# Editing an antibody against a Thiothrix methyltransferase

The target was methyltransferase type 11 from Thiothrix, possibly a single domain of it: MFYKTLYPLYRKTGASTYFRKRRFDLIREMLALTPGQRVLEVGCSSGIDFMQFADQYQVMGVDVRDVPKVCDFPFRQLNAKSLPWPDRHFDAVVSIGVLEHIQPIDTLCAVTAEIRRVAKRFCVIVPSNGTWIEPHTWVPWWQLRGQHTKPPCAFELNYFSDEAWLQFPGFLDAVTKRYWHVPGVQNLMILG

The starting antibody Fv, with each chain numbered sequentially, was: VH: QVQLQQSGAELSKPGASVKMSCKASGYIFTFIRMHWIKQRPGQGLEWIGYIKPRLGKTEYNQNFKDKATLTADKSSSTAYMELSSLTSEDSAVYYCARAIQGLDYWGQGTTLTVSS VL: DIQLTQSPSSLAVSAGDNVTMSCKSSQSLLNEAYLEQYLAWYQQKPGQSPKLLIYWASTRESGVPDRFTGSGSGTDFTLTISRVQVEDLAIYYCHQSLKGNTFGGGTKLEIK

Predicted structure:
Amino acid sequence: MFYKTLYPLYRKTGASTYFRKRRFDLIREMLALTPGQRVLEVGCSSGIDFMQFADQYQVMGVDVRDVPKVCDFPFRQLNAKSLPWPDRHFDAVVSIGVLEHIQPIDTLCAVTAEIRRVAKRFCVIVPSNGTWIEPHTWVPWWQLRGQHTKPPCAFELNYFSDEAWLQFPGFLDAVTKRYWHVPGVQNLMILG
Amino acid sequence: QVQLQQSGAELSKPGASVKMSCKASGYIFTFIRMHWIKQRPGQGLEWIGYIKPRLGKTEYNQNFKDKATLTADKSSSTAYMELSSLTSEDSAVYYCARAIQGLDYWGQGTTLTVSS
Amino acid sequence: DIQLTQSPSSLAVSAGDNVTMSCKSSQSLLNEAYLEQYLAWYQQKPGQSPKLLIYWASTRESGVPDRFTGSGSGTDFTLTISRVQVEDLAIYYCHQSLKGNTFGGGTKLEIK
């Protein structure tokens, strides 16, 4: 019930907007983005995270789901294992909170290869396997409490080490960076 | 459910100005462009312009640049269009419509009649 | 300015027929950043607001029957309605949004 109590307050106080802005600024810095560049978001969902990019960049979003959009940047419903753009078409590809959900592993391999293929540079963000609070359930110290009783896993989430992530086809030349998104929630950036 | 509710019919005299409204609901108003379209009786559709409500940025059809003024009130989720120096040529139905990949939701239209 | 020319201006068909109408643009409607054709089709039934049918030349809007098909690229675009139904009586407009916004003159579809 921790999540049901604190998450609404988190959103209501504007804290989520602040931390999303911090993440946006970090992505911009790490990718050296300049205004007018082409940016693809893989797994854009409603588009809320990319709204911050839409004023400055030529943004395209893709997602497997037909989720009602809250932003007016272009969107295509498709699976990112096969992207309909040429090699290096985008100046940057960004994926936030998506790859940890992708099953089976062959699909994940294809997605990482396609991200590399269409992008000059990329930034993929997933939860760190060292995060103190699990960001989907908001359970603190979940590794200690749930190694035998993971959150009911419908969540076959990919919590790979840095080294394991770097073995995927699209990430062979990538580097990783860990950062704290909010107090207790650590993310892994995979940069290429 | 997305709805665009436009203000009621207007009757005006030549030379006057009129301001009509388009109240949005069912989505986040500030994130999506709002377009305005004119349709004279028995005629086709004519694009007037759009506004991006978040920052107030506008783009106009050249033919309406000196005729129409688009504004938005973020607190009431309402877009406005003001038409100035009315003539009989301004008698039409005026639509607001939001745009994502196309104009996916339209208001019911506001009928303007300019009579001598 | 991009001009859109629709043809025919009107046509009358029997229920169950297939119909095709054309929209020609004075310039290519390909957006090179996204590789999409920035053409849409709208249906306006008598006394109603226009309704989006198709965007990006061939992508059907949610809830639009699959008998409505958009095709074409560059400067030549087509709307096809298969097995036309009585409720398809309307004026059909094409619309470009690549450079500014332009509507075509419309094609009126009547059912005999």
């Amino acid at each position: 019930m921790f999540y049901k109590t604190l998450y609404p307050l988190y959103r209501k106080t504007g804290a989520s907007t602040y931390f999303r802005k911090r993440r946006f600024d970090l992505i911009r810095e790490m990718l050296a983005l300049t205004p007018g560049q082409r940016v693809l978001e893989v797994g854009c969902s409603s588009g809320i995270d990319f709204m911050q990019f839409a004023d400055q960049y030529q943004v395209m979003g893709v997602d497997v789901r037909d989720v009602p959009k809250v932003c007016d940047f272009p969107f295509r419903q498709l699976n990112a294992k096969s992207l309909p753009w040429p090699d290096r078409h985008f100046d940057a590809v960004v994926s936030i909170g998506v790859l940890e959900h992708i099953q089976p592993i062959d699909t994940l391999c294809a997605v990482t290869a396609e991200i590399r293929r269409v992008a000059k540079r990329f930034c993929v963000i997933v939860p760190s396997n060292g995060t103190w609070i699990e960001p989907h359930t908001w359970v603190p110290w979940w590794q200690l409490r749930g190694q035998h009783t993971k959150p009911p896993c419908a969540f076959e989430l990919n919590y790979f080490s840095d080294e394991a992530w770097l073995q995927f086809p699209g990430f062979l030349d990538a580097v990783t960076k860990r950062y704290w998104h909010v107090p207790g929630v650590q993310n892994l950036m995979i940069l290429g | 459910q997305v709805q665009l509710q436009q203000s009621g019919a207007e009757l005006s005299k030549p030379g006057a100005s009129v301001k009509m409204s388009c109240k949005a609901s069912g989505y986040i108003f500030t994130f999506i462009r709002m377009h305005w379209i004119k349709q004279r009786p028995g005629q086709g559709l004519e694009w007037i312009g759009y506004i991006k409500p978040r920052l107030g940025k506008t783009e106009y059809n050249q033919n309406f640049k000196d005729k129409a003024t688009l504004t938005a009130d973020k607190s009431s989720s309402t877009a406005y269009m003001e038409l100035s120096s009315l003539t009989s040529e301004d008698s039409a139905v005026y639509y607001c419509a939001r745009a994502i990949q196309g104009l996916d939701y339209w208001g019911q239209g506001t009928t303007l009649t300019v009579s001598s | 300015d991009i001009q859109l020319t629709q043809s025919p201006s009107s046509l009358a068909v029997s229920a169950g027929d297939n119909v095709t109408m054309s929209c020609k643009s004075s310039q290519s409607l390909l957006n090179e950043a996204y590789l999409e054709q920035y053409l849409a089709w709208y249906q306006q039934k008598p006394g109603q607001s226009p309704k989006l049918l198709i965007y990006w030349a061939s992508t059907r809007e949610s809830g639009v029957p699959d008998r409505f098909t958009g095709s074409g690229s560059g400067t030549d675009f087509t709307l096809t309605i298969s097995r036309v139904q009585v409720e398809d009586l309307a004026i059909y407009y094409c619309h470009q949004s690549l450079k500014g916004n332009t509507f075509g003159g419309g094609t009126k579809l009547e059912i005999k």

Every structure and effect described here was predicted, and none rests on a binding measurement.

## Mutant 1: light position 56

The edit was W to D at position 56, in CDR-L2, where the tryptophan lay against target P74, F75 and R76. Predicted affinity was reduced, and the starting antibody remained the working design. The mutant could not be placed reliably on the target. Aspartate might have paired with target R76, but a broad aromatic face probably mattered more here.

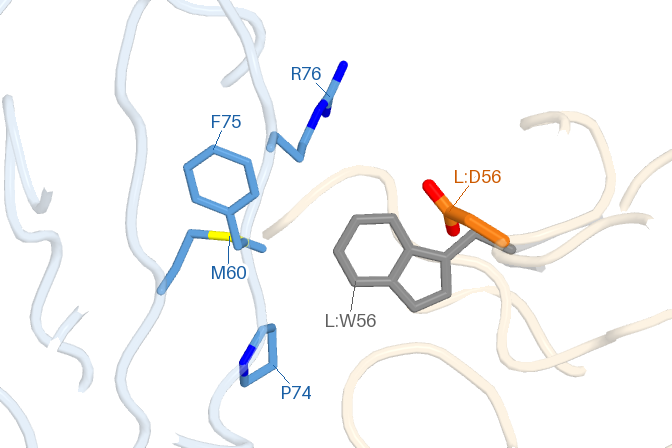
W to D at light position 56, laid onto the earlier pose near target M60, P74, F75 and R76, with the old side chain gray, the new one orange and the target blue. These views use one predicted model apiece and draw its polar contacts as dashes; only those that persist from model to model count as bonds in the text.

## Mutant 2: light position 34

In CDR-L1, Y34 touched target Q58, V59, M60 and P74 and hydrogen-bonded to the V59 backbone, while its own backbone bonded to target W85. With Y to F at position 34, the target was predicted to find the antibody a tighter partner, and this became the working design. F34 lost only the bond to V59, suggesting that this largely nonpolar patch suited a ring without a hydroxyl. Elsewhere, light W56 reached target M60, the light E32 backbone bonded to target R38, and heavy F31 left target I48.

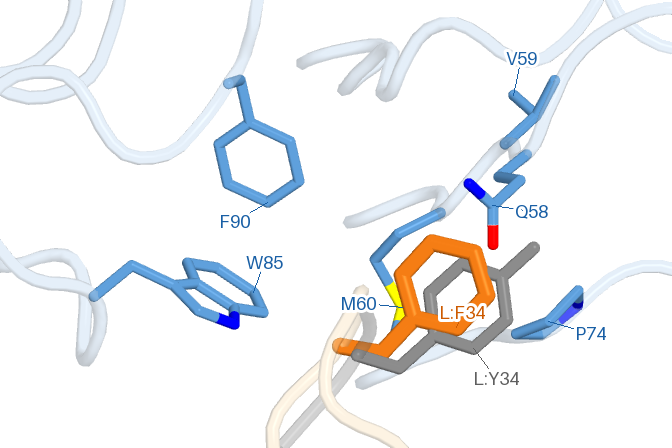
Y to F at light position 34, with target Q58, V59, M60, P74, W85 and F90.

## Mutant 3: heavy position 31

The edit was F to G at position 31, in CDR-H1. The ring had rested on target Q52, V70 and C71, and the backbone had bonded to that of target D72. The mutant was predicted to outperform the working design and replaced it. G31 kept just the backbone bond, while heavy K52 gained a salt bridge to target D55. Removing bulk may have let the heavy chain settle more favorably.

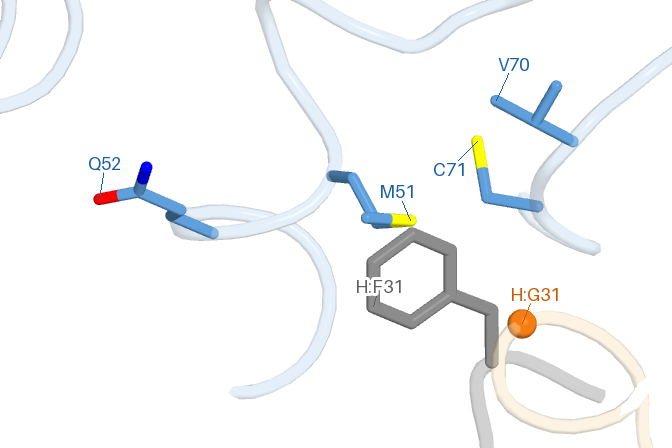
F to G at heavy position 31, with target M51, Q52, V70 and C71.

## Mutant 4: heavy position 32

Neighboring I32 touched target C71 and D72. After I to T at position 32, computed affinity fell sharply, and the edit was dropped. No dependable binding arrangement emerged. Threonine is branched like isoleucine but smaller and more polar, so the site probably needed nonpolar bulk.

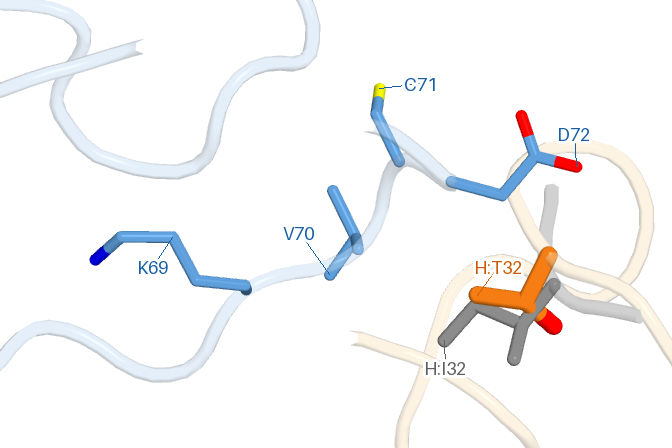
I to T at heavy position 32, with target K69, V70, C71 and D72.

## Mutant 5: light position 32

E32, in CDR-L1, bonded to target R38 through its backbone. With E to D at position 32, the target was expected to find an essentially unchanged partner, so glutamate stayed. D32 made the same bond. Shortening a side chain while keeping its charge plausibly matters little when the backbone makes the contact.

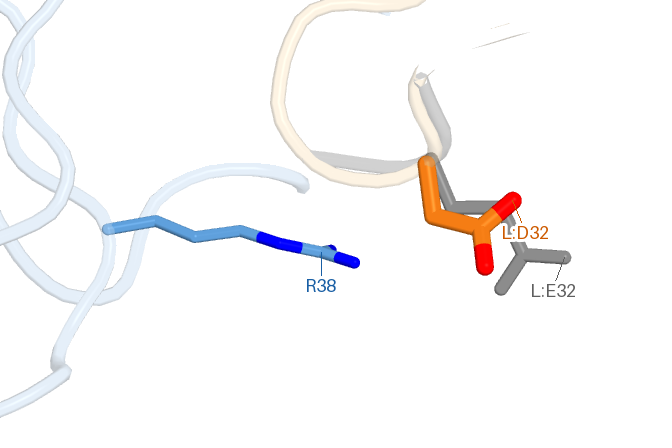
E to D at light position 32, with target R38.

## Mutant 6: light position 34

The edit was F to D at position 34, where the ring sat among target Q58, V59, M60, P74 and F90 and the backbone bonded to target W85. The mutant was predicted to perform far worse than the working design, which kept F34. Its placement on the target was uncertain. Aspartate probably both left the patch underfilled and brought a charge that was costly to bury.

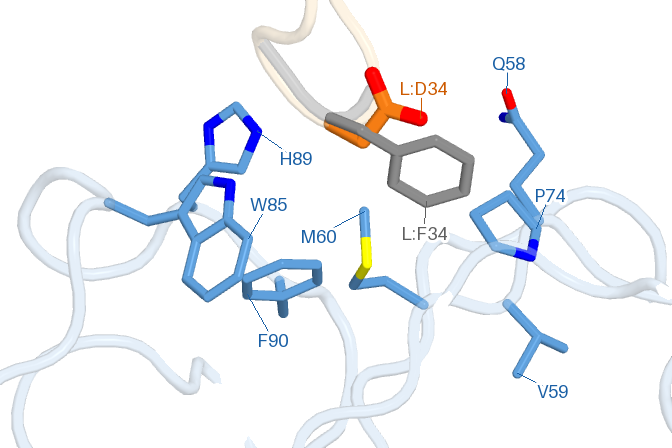
F to D at light position 34, laid onto the earlier pose near target Q58, V59, M60, P74 and F90.

## Mutant 7: light position 35

L35, in CDR-L1, lay across target W85, P86 and H89. Modelled affinity was reduced after L to V at position 35, and leucine was retained. V35 reached only W85, suggesting that it was too short to span this surface. The heavy chain also lost links, from K52 to target D55, I100 to target K69 and Q101 to the target F75 backbone.

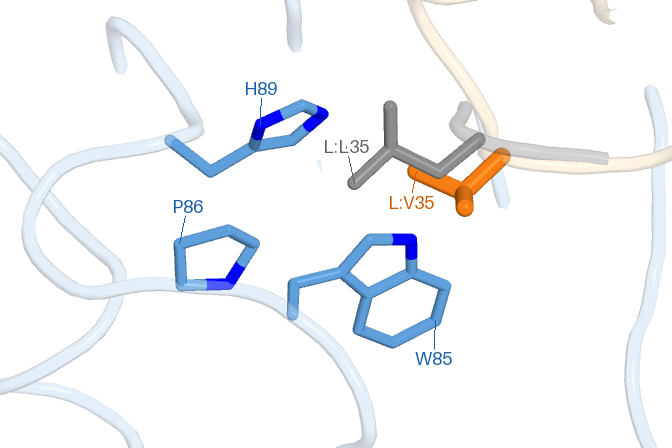
L to V at light position 35, with target W85, P86 and H89.

## Mutant 8: light position 31

N31, in CDR-L1, had no persistent contact with the target. With N to K at position 31, the target was predicted to find a tighter partner, and the edit entered the working design. K31 only grazed target Q58, and light E32 lost its backbone bond to target R38. These contacts did not explain the gain.

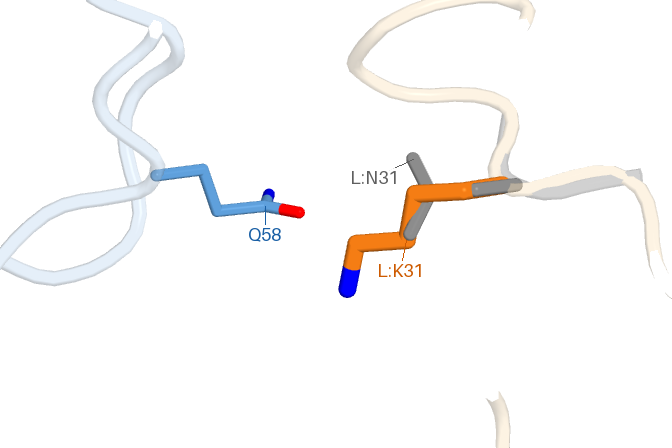
N to K at light position 31, with target Q58.

## Mutant 9: heavy position 31

The edit was G to L at position 31, whose only link was its backbone bond to target D72. The mutant was predicted to perform far worse than the working design, so glycine stayed. L31 kept the bond and added contact with target V70 and C71, but heavy K52 lost its salt bridge to target D55. Phenylalanine had also lacked that bridge, suggesting that bulk here hindered the fit nearby.

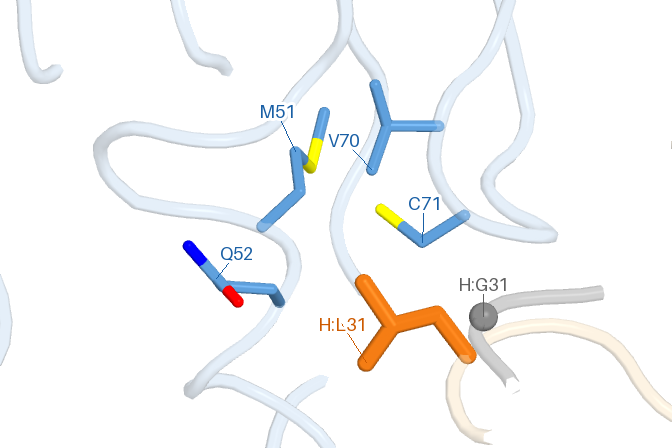
G to L at heavy position 31, with target M51, Q52, V70 and C71.

## Mutant 10: light position 38

Y38, in CDR-L1, just brushed target P74. After Y to R at position 38, predicted affinity was greatly reduced, and the edit was discarded. R38 of the light chain brushed the same proline, so direct contacts offered no explanation. The tyrosine may have supported the surrounding loops.

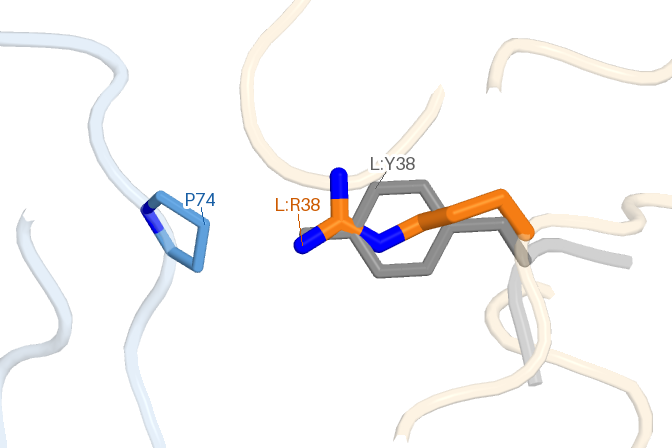
Y to R at light position 38, with target P74.

## Mutant 11: heavy position 101

Q101, in CDR-H3, hydrogen-bonded to the backbone of target F75. With Q to M at position 101, the target was expected to find about the same partner, and glutamine stayed. M101 leaned on target P74 and F75 instead, perhaps trading the polar bond for nonpolar contact of similar worth.

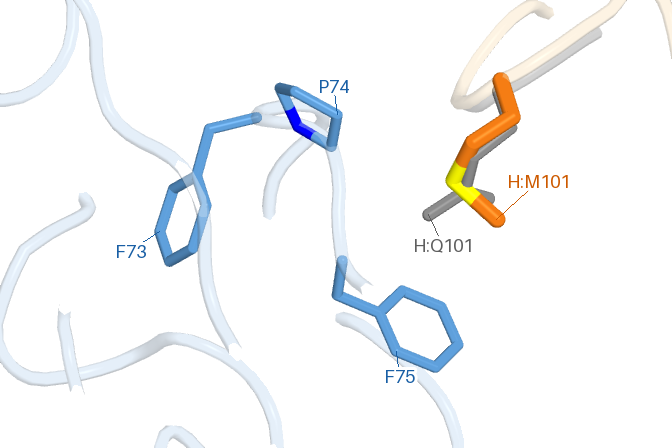
Q to M at heavy position 101, with target F73, P74 and F75.

## Mutant 12: heavy position 52

The edit was K to D at position 52, in CDR-H2, where lysine formed the salt bridge to target D55. The mutant was predicted to perform worse than the working design and was set aside. D52 found no lasting contact, and heavy I100 lost touch with target K69. Reversing the charge probably replaced attraction to target D55 with repulsion.

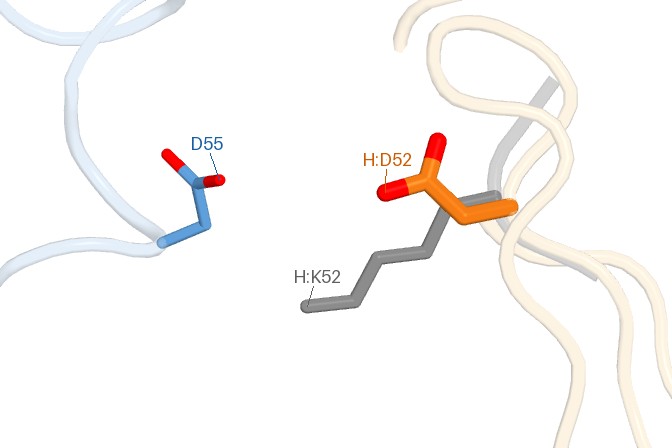
K to D at heavy position 52, with target D55.

## Mutant 13: light position 33

A33, in CDR-L1, nestled against target R38 and Q58, with its backbone bonded to target H89. Computed affinity dropped steeply after A to L at position 33, and alanine was kept. The mutant had no trustworthy placement on the target. A space that suited a methyl group was probably too cramped for leucine.

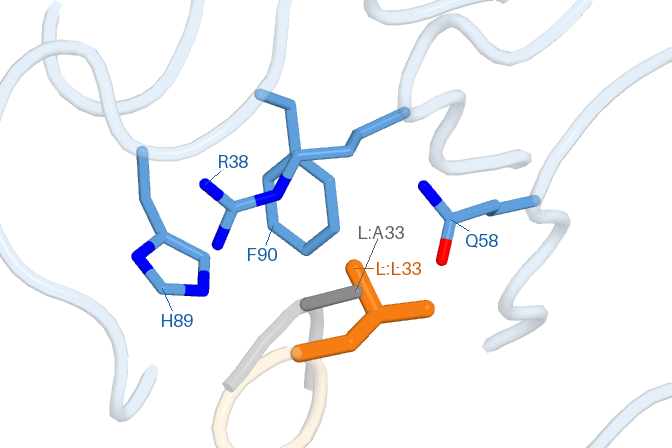
A to L at light position 33, with target R38, Q58, H89 and F90.

## Mutant 14: heavy positions 54 and 100, light position 34

The heavy edits were R to P at position 54 and I to Y at position 100, and the light edit was F to L at position 34. Heavy R54, in CDR-H2, had skimmed target M51 and Q52, and heavy I100, in CDR-H3, had touched target K69 and D72. Light F34 had covered target Q58, V59, M60 and P74.

The target was predicted to find a much looser partner, and all three edits were dropped. Heavy P54 made no stable contact, heavy Y100 kept the same neighbors, and heavy K52 gained a salt bridge to target D72. Light L34 kept its backbone bond to target W85 but lost target Q58 and V59. Poorer filling there or a proline-constrained CDR-H2 could have contributed, but no edit was isolated.

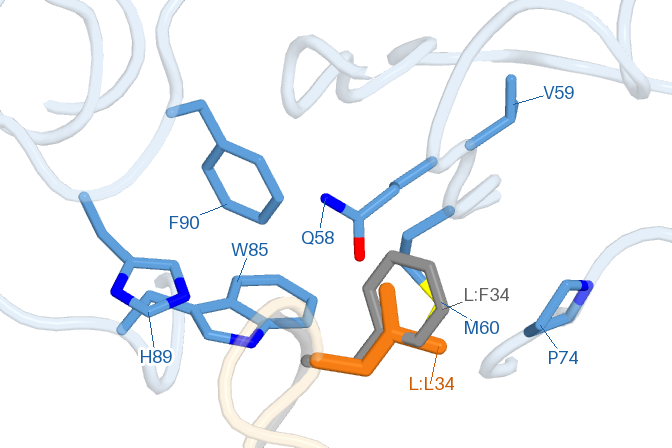
F to L at light position 34, with target Q58, V59, M60, P74 and W85.

## Mutant 15: heavy positions 28, 99 and 100

The edits were I to F at position 28, in CDR-H1, with A to S at position 99 and I to L at position 100, in CDR-H3. I28 had touched target V70, A99 had grazed target D72, and I100 had met target K69 and D72.

The mutant was predicted to perform better and became the working design. F28 added target M51, while S99 and L100 kept their predecessors' contacts. Heavy I32 lost target C71, and heavy Q101 lost its bond to the target F75 backbone. Wider nonpolar coverage by F28 may have helped, though credit belonged to the edits as a group.

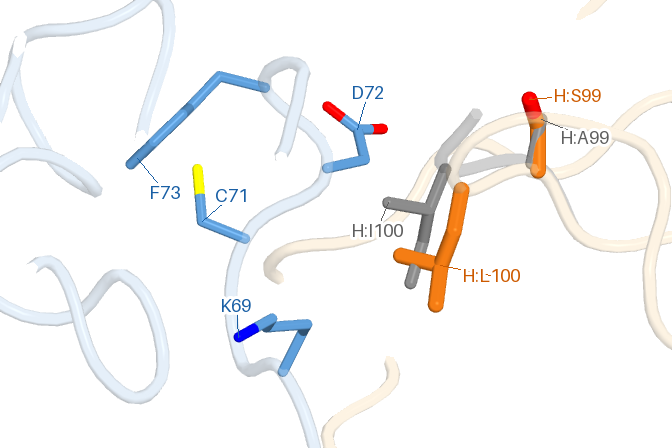
I to L at heavy position 100 and A to S at heavy position 99, with target K69, C71, D72 and F73.

## Mutant 16: heavy position 32

I32 now rested on target D72 alone. After I to R at position 32, predicted affinity was reduced, so isoleucine stayed. R32 only grazed D72, forming no salt bridge, and heavy G31 and R33 lost their backbone bonds to it. Heavy F28 shifted from target M51 to P68, while heavy R54 engaged target M51. As with threonine, a polar replacement seemed to unsettle the loop's fit.

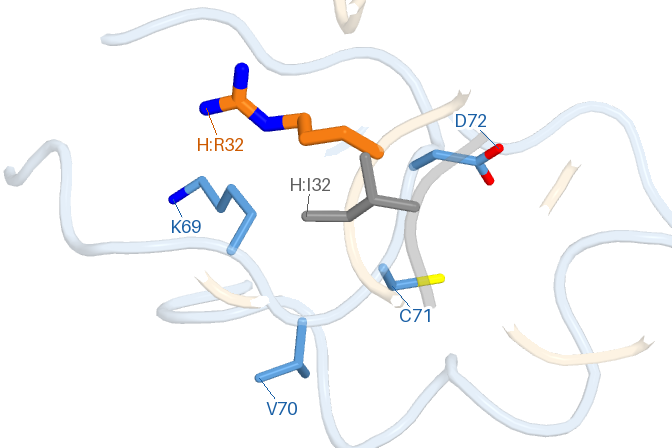
I to R at heavy position 32, with target K69, V70, C71 and D72.

## Mutant 17: heavy positions 28, 100 and 101

The edits were F to W at position 28, L to F at position 100 and Q to R at position 101. F28 had touched target M51 and V70, L100 target K69 and D72, and Q101 target F75.

The target was expected to find a looser partner, and the working design stood. W28 lost target M51, although F100 added target F75 and R101 kept F75 while forming a salt bridge to target D66. The larger side chains may have fitted less well, but their separate effects were unknown.

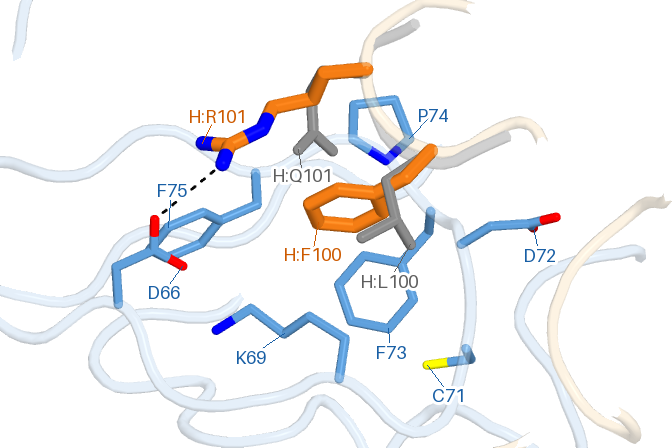
L to F at heavy position 100 and Q to R at heavy position 101, with target D66, K69, D72 and F75.

## What the predictions favored

The best design was mutant 15, carrying heavy F28, G31, S99 and L100 and light K31 and F34. It had a confidently modelled interface and was predicted to bind far better than the start.

Its sequence was: VH: QVQLQQSGAELSKPGASVKMSCKASGYFFTGIRMHWIKQRPGQGLEWIGYIKPRLGKTEYNQNFKDKATLTADKSSSTAYMELSSLTSEDSAVYYCARSLQGLDYWGQGTTLTVSS VL: DIQLTQSPSSLAVSAGDNVTMSCKSSQSLLKEAFLEQYLAWYQQKPGQSPKLLIYWASTRESGVPDRFTGSGSGTDFTLTISRVQVEDLAIYYCHQSLKGNTFGGGTKLEIK

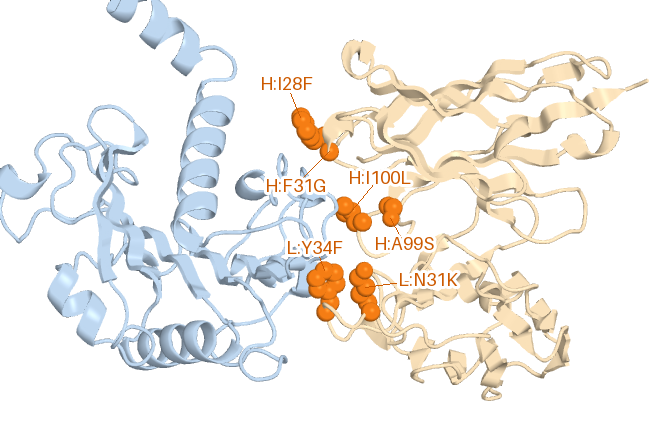
The whole final complex, with the target pale blue, the binder pale orange and side chains that differ from the start as orange spheres.

On the light chain, the predictions favored nonpolar side chains of the right size: small A33 beside target R38 and Q58, aromatic F34 on target Q58 to M60 and P74, L35 across target W85, P86 and H89, and broad W56 over target P74 to R76. Light K31 and Y38 were also preferred, for unclear reasons.

On the heavy chain, they favored G31 and nonpolar I32 around target D72, and positive K52 facing target D55. Heavy F28 on target M51 and V70 and heavy L100 by target K69 were supported only in combination with heavy S99. Salt bridges from heavy R33 to target D72 and from light E36 to target R76 were present in both the starting and final designs, but went untested.

The predictions argued against bulk at heavy 31 or light 33, a shorter side chain at light 35, polar replacements at heavy 32, arginine at light 38, and aspartate at light 34, light 56 or heavy 52. Extra contacts alone did not ensure better predicted binding.